Designing a minibinder for a Pseudohoeflea NUDIX protein

The target is a NUDIX domain-containing protein from Pseudohoeflea.

Target sequence: MNTETPRAVSAIVRRGEHYLLVLRANPPARNMYAFPGGRVDPNEDAKTAAMRELAEETGIIATEARAYATYDLTADRQADEPHYHLTVFEVTEPGTVEPVAMDDAAALGWFRISETGKLSMPASMHACFAKLAAGRV

Starting minibinder sequence: SAKSNREMEGFIQGLRYIFRDYLEAKADGAKPEYVQFIKGVIKRVMGKMDAKVRNEDISQANQDEYYRLKAEALAAMA

Backbone model:
């Protein structure tokens, strides 16, 4: 009996000291910030999905993406609902486009790591920023 | 609604940027896989915008601008 864990992706866009976050437009996580991202489509590889979701949500076309971190996410502790694997990619992009909120993004913002502590974010975002902060030391 | 039209305006501006990147990639002789990736994004974005026009109350001004841009993109990608 084969079931596949749903796969999700997100894209880290960094310009200088700032990281691009999108404000989620819809419940249940309305008014939470995250990296641009979404689900991987059938027969789509994770890298392509991260670049596609970035473009669909912000208008930024990346030229390259590299896997940065992975997180196993669950809806609850009982794991009786699907949980999904999140792969976070760092992207390379030209830096010439001012991103626009598209699709499920209510707004965009550029944040330094030090500014993220006051934001409402999912647990994986806090973990990822902790990893980013450690690497920048 | 005002929300639907704000969202549609974001899609229109995003599509303009993505289409510009498509044209630049072609002009620069970028790898076919990369050009095809951007073309795929344009098609997916247009599909979502088509759905918004069908299912939501999108202003005539936004419809006209979208369909003008869509016609340009389809012609360039043919």
């Amino acid at each position: 009996m084969n079931t596949e864990t749903p796969r999700a992706v997100s894209a880290i866009v960094r310009r200088g000291e700032h990281y691009l976050l999108v404000l989620r437009a819809n419940p249940p996580a309305r008014n939470m910030y995250a990296f641009p991202g979404g689900r991987v489509d059938p027969n789509e590889d994770a890298k392509t999905a991260a670049m596609r979701e970035l473009a669909e949500e912000t208008g930024i076309i990346a030229t390259e993406a590299r896997a940065y971190a992975t997180y196993d996410l669950t809806a609850d502790r009982q794991a009786d609902e699907p949980h999904y694997h999140l792969t976070v990619f760092e992207v390379t992009e030209p830096g010439t486009v001012e991103p626009v909120a598209m699709d499920d993004a209510a707004a965009l913002g550029w944040f330094r790591i030090s500014e993220t502590g006051k934001l409402s974010m999912p647990a994986s975002m806090h973990a990822c920023f902790a990893k980013l902060a450690a690497g920048r030391v | 609604s005002a929300k639907s039209n704000r969202e549609m305006e974001g899609f229109i501006q995003g599509l303009r940027y993505i289409f510009r990147d498509y044209l630049e990639a072609k002009a620069d002789g970028a790898k076919p896989e990369y050009v095809q990736f951007i073309k795929g994004v344009i098609k997916r974005v247009m599909g979502k915008m088509d759905a918004k026009v069908r299912n939501e109350d999108i202003s005539q001004a936004n419809q006209d601008e979208y369909y003008r841009l869509k016609a340009e993109a389809l012609a360039a990608m043919a």

All structures and binding effects here are model predictions, and experiments might show something different.

The first candidate carries K43E, and it is predicted to bind about as tightly as the starting design. Position 43 is on the binder's second helix, where neither lysine nor glutamate keeps up any contact with the target. That is probably why even a reversal of charge goes unnoticed. The starting design remains the template, meaning the best design so far, on which each new candidate is built and against which it is judged.

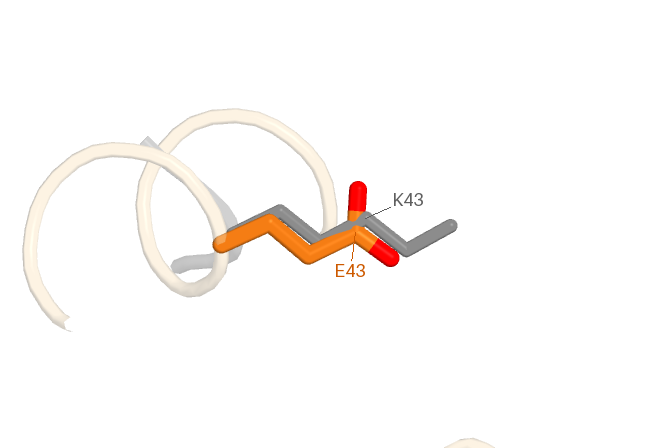
K43E on the binder, with the old side chain in gray and the new one in orange; target residues, blue in these close-ups, are too distant to be drawn here. In every panel, a dashed line is a polar contact in that particular model; only those that persist from model to model count as bonds in the text.

For R6K, the expected effect on affinity is negligible. This substitution trades one long, positive side chain for another near the start of the binder's first helix. Neither has a lasting contact with the target, and the template keeps R6.

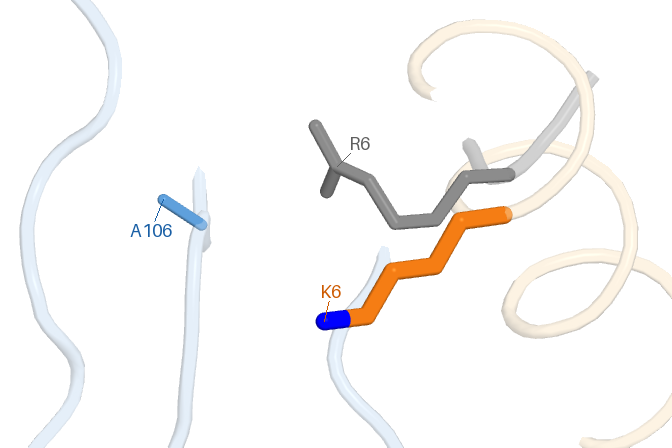
R6K on the binder, shown with target residue A106.

Introducing G10V is predicted to lower binding sharply. In the template, G10 on the first helix just grazes the target's loop at V100, A101 and M102. With valine there, the model cannot place the binder on the target with confidence. Valine branches right next to the backbone and its side chain cannot form hydrogen bonds, so it may be an awkward neighbor this close to the loop. G10 stays.

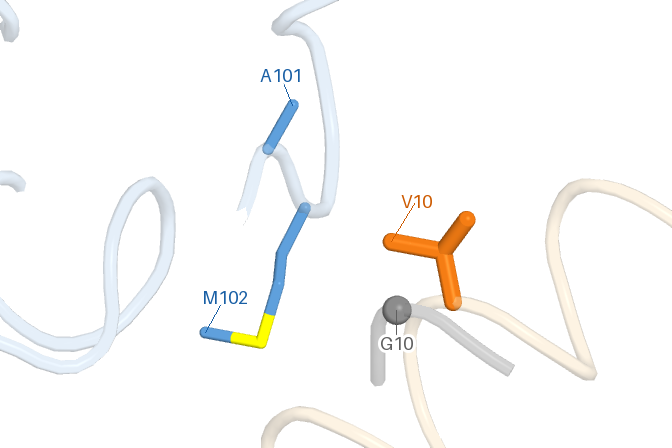
G10V on the binder, shown with target residues A101 and M102.

With V41L, the modelled binder appears to hold the target far less tightly. V41, on the second helix, rests against R52 and A55 in a helix of the target, and the leucine version has no dependable bound arrangement. Leucine is also hydrophobic but reaches farther, which could keep the two helices from settling together. The substitution is dropped.

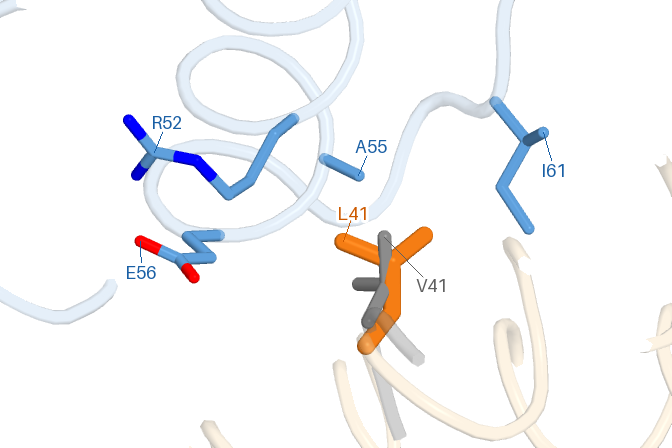
V41L on the binder, shown with target residues R52, A55, E56 and I61.

The predicted effect of V41A on affinity is strongly detrimental. Once more, a defined fit against the target's R52 and A55 gives way to an uncertain placement. Alanine presumably leaves a gap where leucine takes up too much room. Together, the two results suggest a space closely matched to valine, which the template retains.

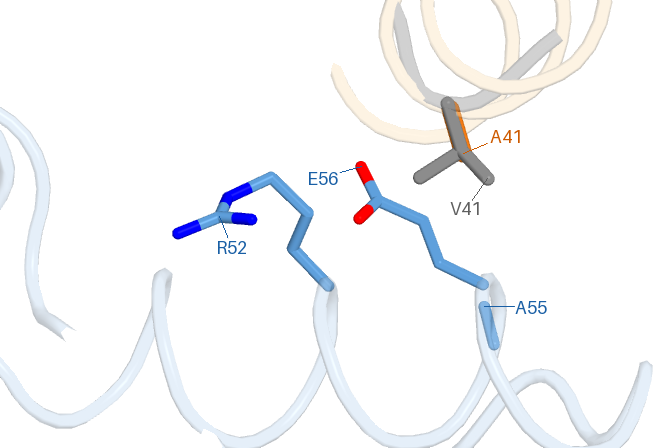
V41A overlaid on the template's pose, with target residues R52, A55 and E56.

Introducing G14F is expected to weaken binding greatly. G14, on the binder's first helix, makes only glancing contact with the target's G59, V100 and M102, and with phenylalanine the model finds no convincing complex. Light contact at a glycine need not mean there is room to spare. Here the lack of a side chain may be what lets the helix lie so near the target's loops, and the glycine is kept.

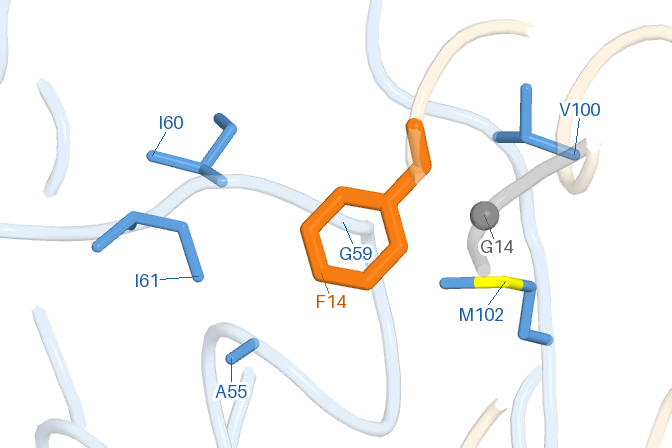
G14F on the binder, shown with target residues A55, G59, I60, I61, V100 and M102.

With V45Y, the binder is predicted to bind much less tightly. The valine, one turn along the second helix from V41, nestles against the target's E56 and M102. The tyrosine candidate cannot be positioned reliably, plausibly because a large, rigid ring does not fit between those residues. The template is unchanged.

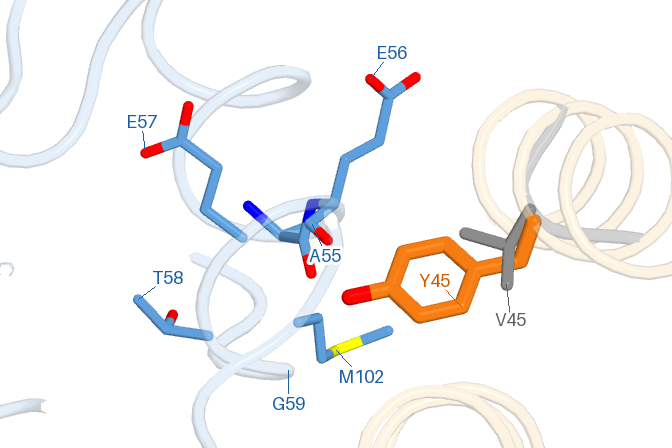
V45Y overlaid on the template's pose, with target residues A55, E56, E57, T58, G59 and M102.

For K48R, the computed effect on affinity is detrimental. K48, on the second helix, forms salt bridges with the target's E56 and D103 and also lies against D103. Arginine preserves all of this, but it brings its positive charge close to the target's R52. Repulsion between the two is a likely cost, so lysine stays.

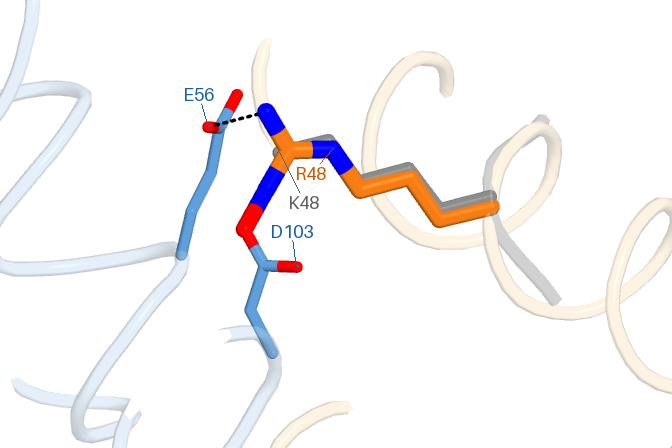
K48R on the binder, shown with target residues E56 and D103.

Introducing V45L is predicted to cut binding substantially. Leucine still meets the target's E56 but loses valine's contact with M102, while elsewhere the binder's Y17 picks up a contact with the target's V100. The longer side chain may nudge the binder into a poorer seat. Taken with the tyrosine result, this suggests that position 45 needs a compact residue, and V45 is retained.

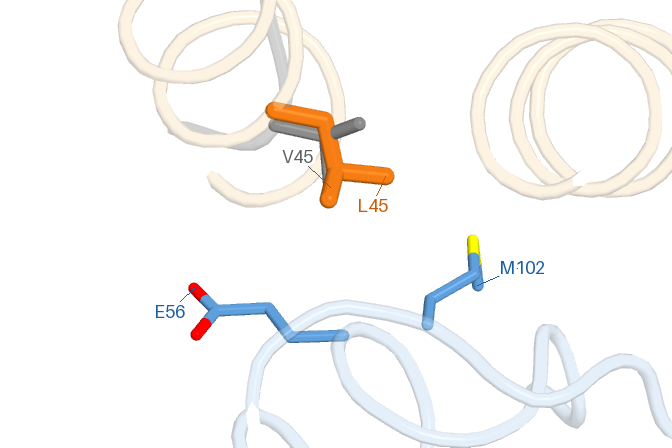
V45L on the binder, shown with target residues E56 and M102.

With I18L, the binder appears in the model to bind far less tightly. I18, on the first helix, sits against G59 and I61 in a target loop, whereas the leucine version has no trustworthy docking position. The two side chains contain the same atoms and differ in where they branch, so the loss points to shape as well as hydrophobicity mattering here. Isoleucine stays.

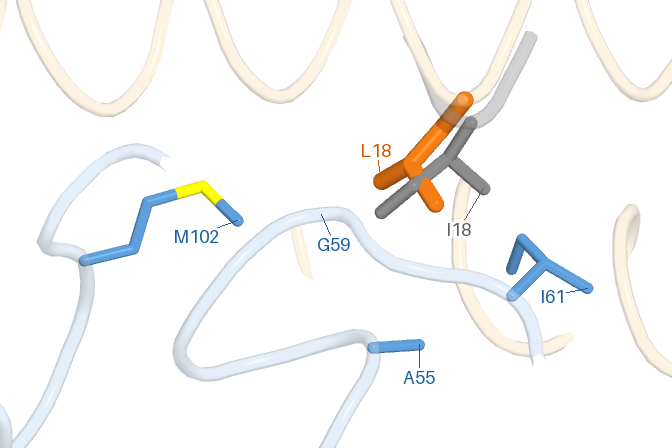
I18L on the binder, shown with target residues A55, G59, I61 and M102.

The predicted effect of R20L on affinity is beneficial. R20, on the first helix, only brushes the target's T96 and V97, and leucine makes no persistent contact at all. The contacts therefore do not explain the gain. This candidate becomes the template, and L20 is carried forward.

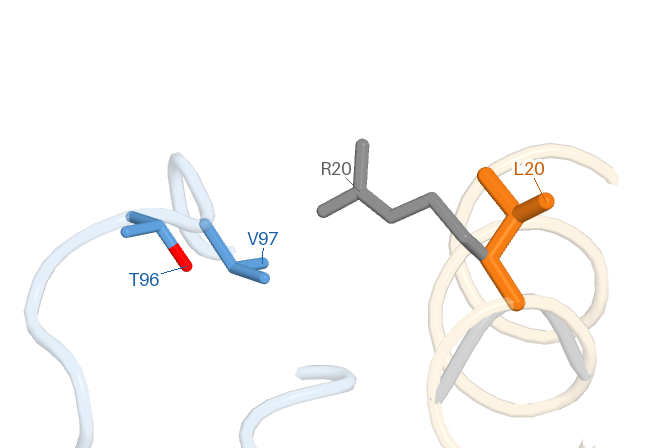
R20L on the binder, shown with target residues T96 and V97.

Introducing R44Q is expected to lower binding steeply. R44, on the second helix, forms salt bridges with the target's D41 and E56, and it lies along the target's R52 despite their like charges. With glutamine, the model loses confidence in the complex. Glutamine can form hydrogen bonds, but it is shorter and neutral, so it probably cannot stand in for arginine between these acidic residues. The template keeps R44.

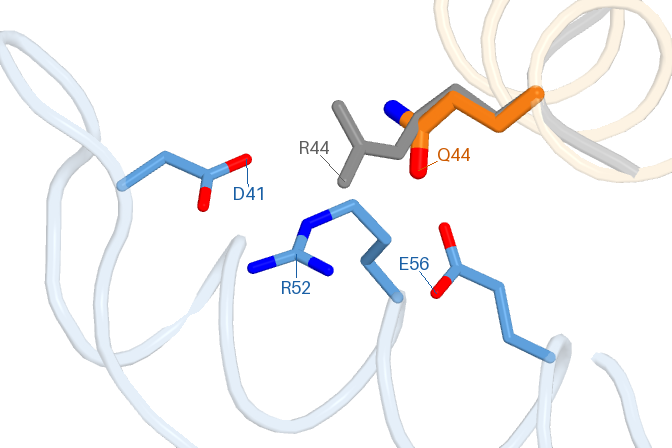
R44Q overlaid on the template's pose, with target residues D41, R52 and E56.

With I18H, the binder is predicted to hold the target much less tightly. Isoleucine's fit against the target's G59 and I61 is again replaced by an ill-defined binding mode. Histidine's flat, polar ring is a poor imitation of a branched hydrocarbon. Since leucine also falls short, this patch seems to favor isoleucine's particular shape, and I18 remains.

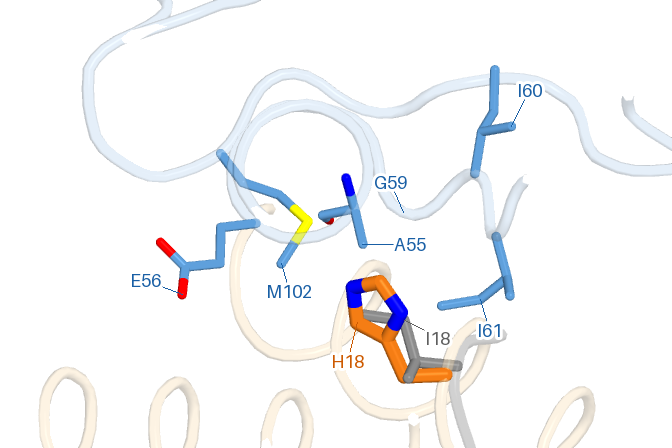
I18H overlaid on the template's pose, with target residues A55, E56, G59, I60, I61 and M102.

For Y34S, the expected effect on affinity is detrimental. Y34, early in the second helix, lies against the target's I61 and the strand residue T63, and hydrogen bonds to the backbone of A62. The much smaller serine maintains none of these contacts. Ring packing and hydrogen bond disappear together, so this candidate alone cannot tell us which matters more. It is set aside.

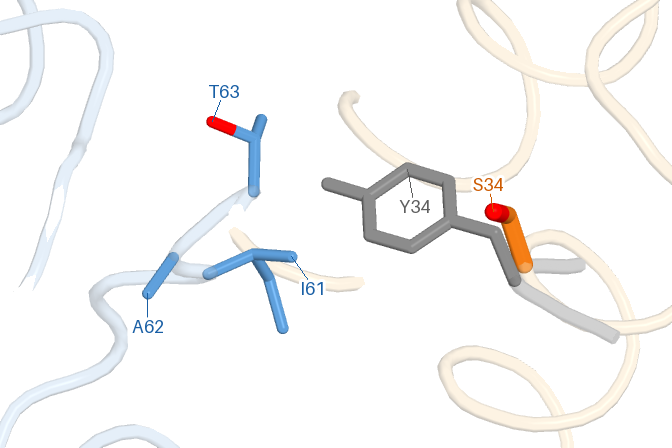
Y34S on the binder, shown with target residues I61, A62 and T63.

Introducing G10N is predicted to raise binding by a large margin. Where glycine only skims the target's loop, asparagine leans on V100 and hydrogen bonds to the backbone of A101. The binder's R44 also gains a packing contact with the target's E56. Unlike valine, asparagine is unbranched next to the backbone and ends in an amide that can pair with exposed peptide groups, which likely explains their opposite outcomes. This is the new template, carrying N10 and L20.

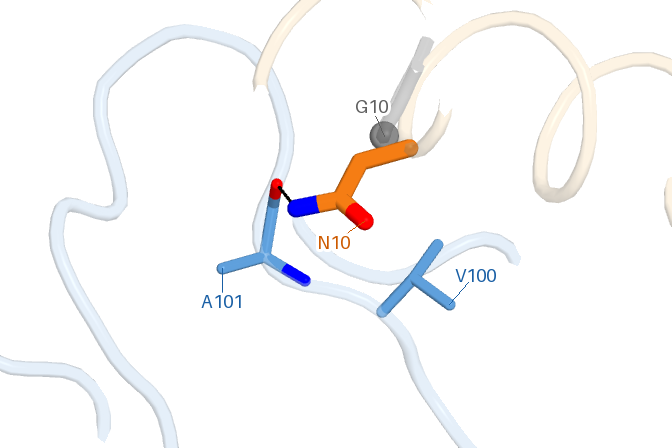
G10N on the binder, shown with target residues V100 and A101.

With V53I, the binder is expected to bind about as tightly as before. Position 53 lies toward the end of the binder's second helix, and neither side chain engages the target in a sustained way. The extra carbon seems to have nothing to offer the interface, so V53 stays.

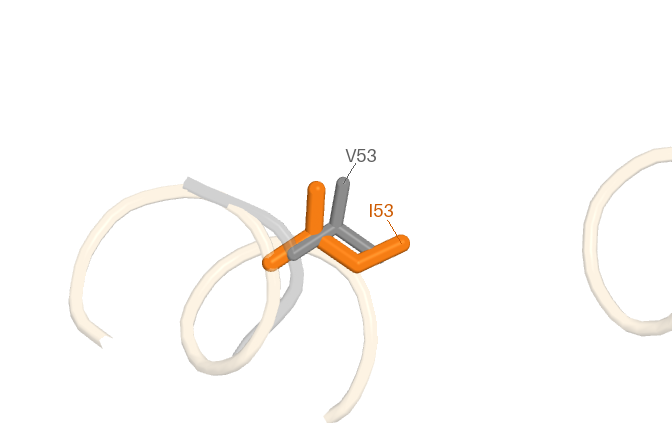
V53I on the binder, with no target residue near enough to be drawn.

The computed effect of R44M on affinity is severely detrimental. In this template, R44 forms salt bridges with the target's D41 and E56 and rests against R52 and E56. With methionine, no reliable complex emerges. Methionine can mimic arginine's hydrocarbon stem but, like glutamine, has no charge. The two results suggest that the salt bridges outweigh any repulsion from R52, and arginine is kept.

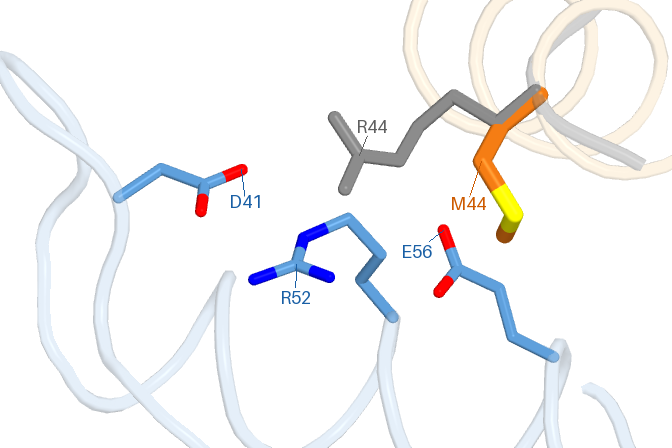
R44M overlaid on the template's pose, with target residues D41, R52 and E56.

Introducing Y34F is predicted to raise binding. Phenylalanine keeps the ring against the target's I61 and T63 and gives up the hydrogen bond to A62. Set beside the serine result, this implies that the ring is the valuable part. The hydroxyl may cost more to pull out of water than its hydrogen bond repays, though the contacts alone do not establish that. F34 joins N10 and L20 in the template.

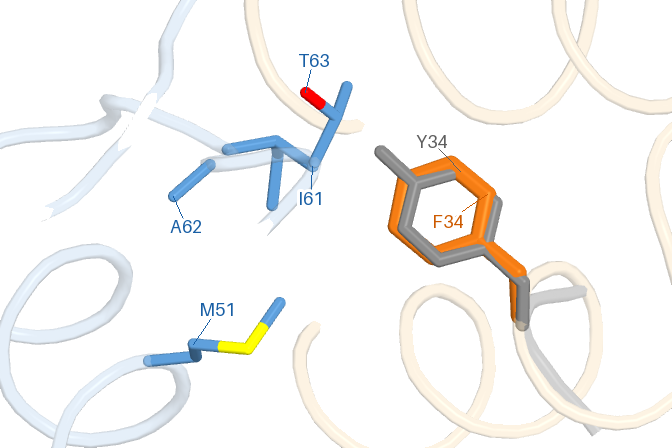
Y34F on the binder, shown with target residues M51, I61, A62 and T63.

With Y17W, the binder appears to bind about as tightly in the model. At this first-helix position, tyrosine and tryptophan both rest on the target's V97. The larger ring system finds no new partner, which fits the unchanged prediction, and the template keeps Y17.

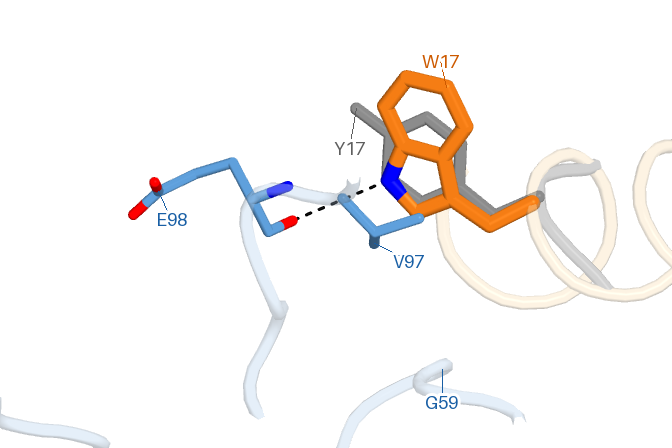
Y17W on the binder, shown with target residues G59, V97 and E98.

The best design overall combines G10N, R20L and Y34F. It is predicted to bind far better than the starting design, and its interface is modelled with confidence.

Final minibinder sequence: SAKSNREMENFIQGLRYIFLDYLEAKADGAKPEFVQFIKGVIKRVMGKMDAKVRNEDISQANQDEYYRLKAEALAAMA

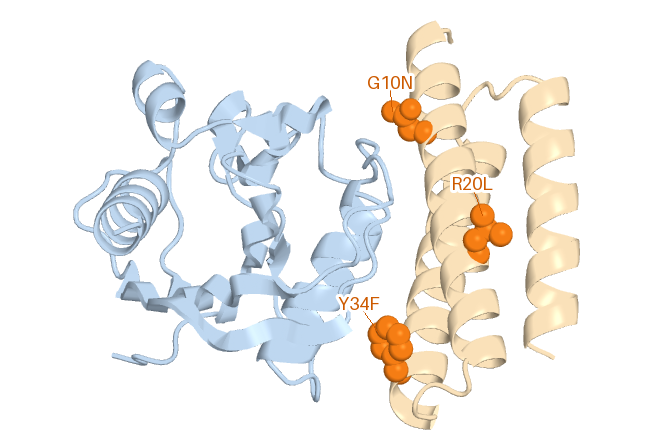
The final complex, with the target in pale blue, the binder in pale orange and the side chains that differ from the start as orange spheres.

For this target, the predictions favor a closely fitted hydrophobic center. The binder needs isoleucine at 18 against the target's G59 and I61, valine at 41 against R52 and A55, and valine at 45 against E56 and M102. Glycine at 14 is strongly preferred to a bulky ring. Position 34 calls for an aromatic side chain on the target's I61 and T63, with phenylalanine ahead of tyrosine, while at 17 either tyrosine or tryptophan can cover V97. The binder's F11, Q13, D21, F37 and I38 also contact the target, but their preferences are untested.

Around that center, the predictions favor specific polar partners: asparagine at 10 for the backbone of the target's A101, arginine at 44 for D41 and E56, and lysine at 48 for E56 and D103. Leucine is preferred to arginine at 20, for reasons the contacts leave open, and the substitutions tried at 6, 43 and 53 make little difference. The changes to avoid are valine at 10, loss of the charge at 44, arginine at 48 near the target's R52, loss of the ring at 34, and reshaping the side chains at 18, 41 or 45, where even a swap to leucine is predicted to be very costly.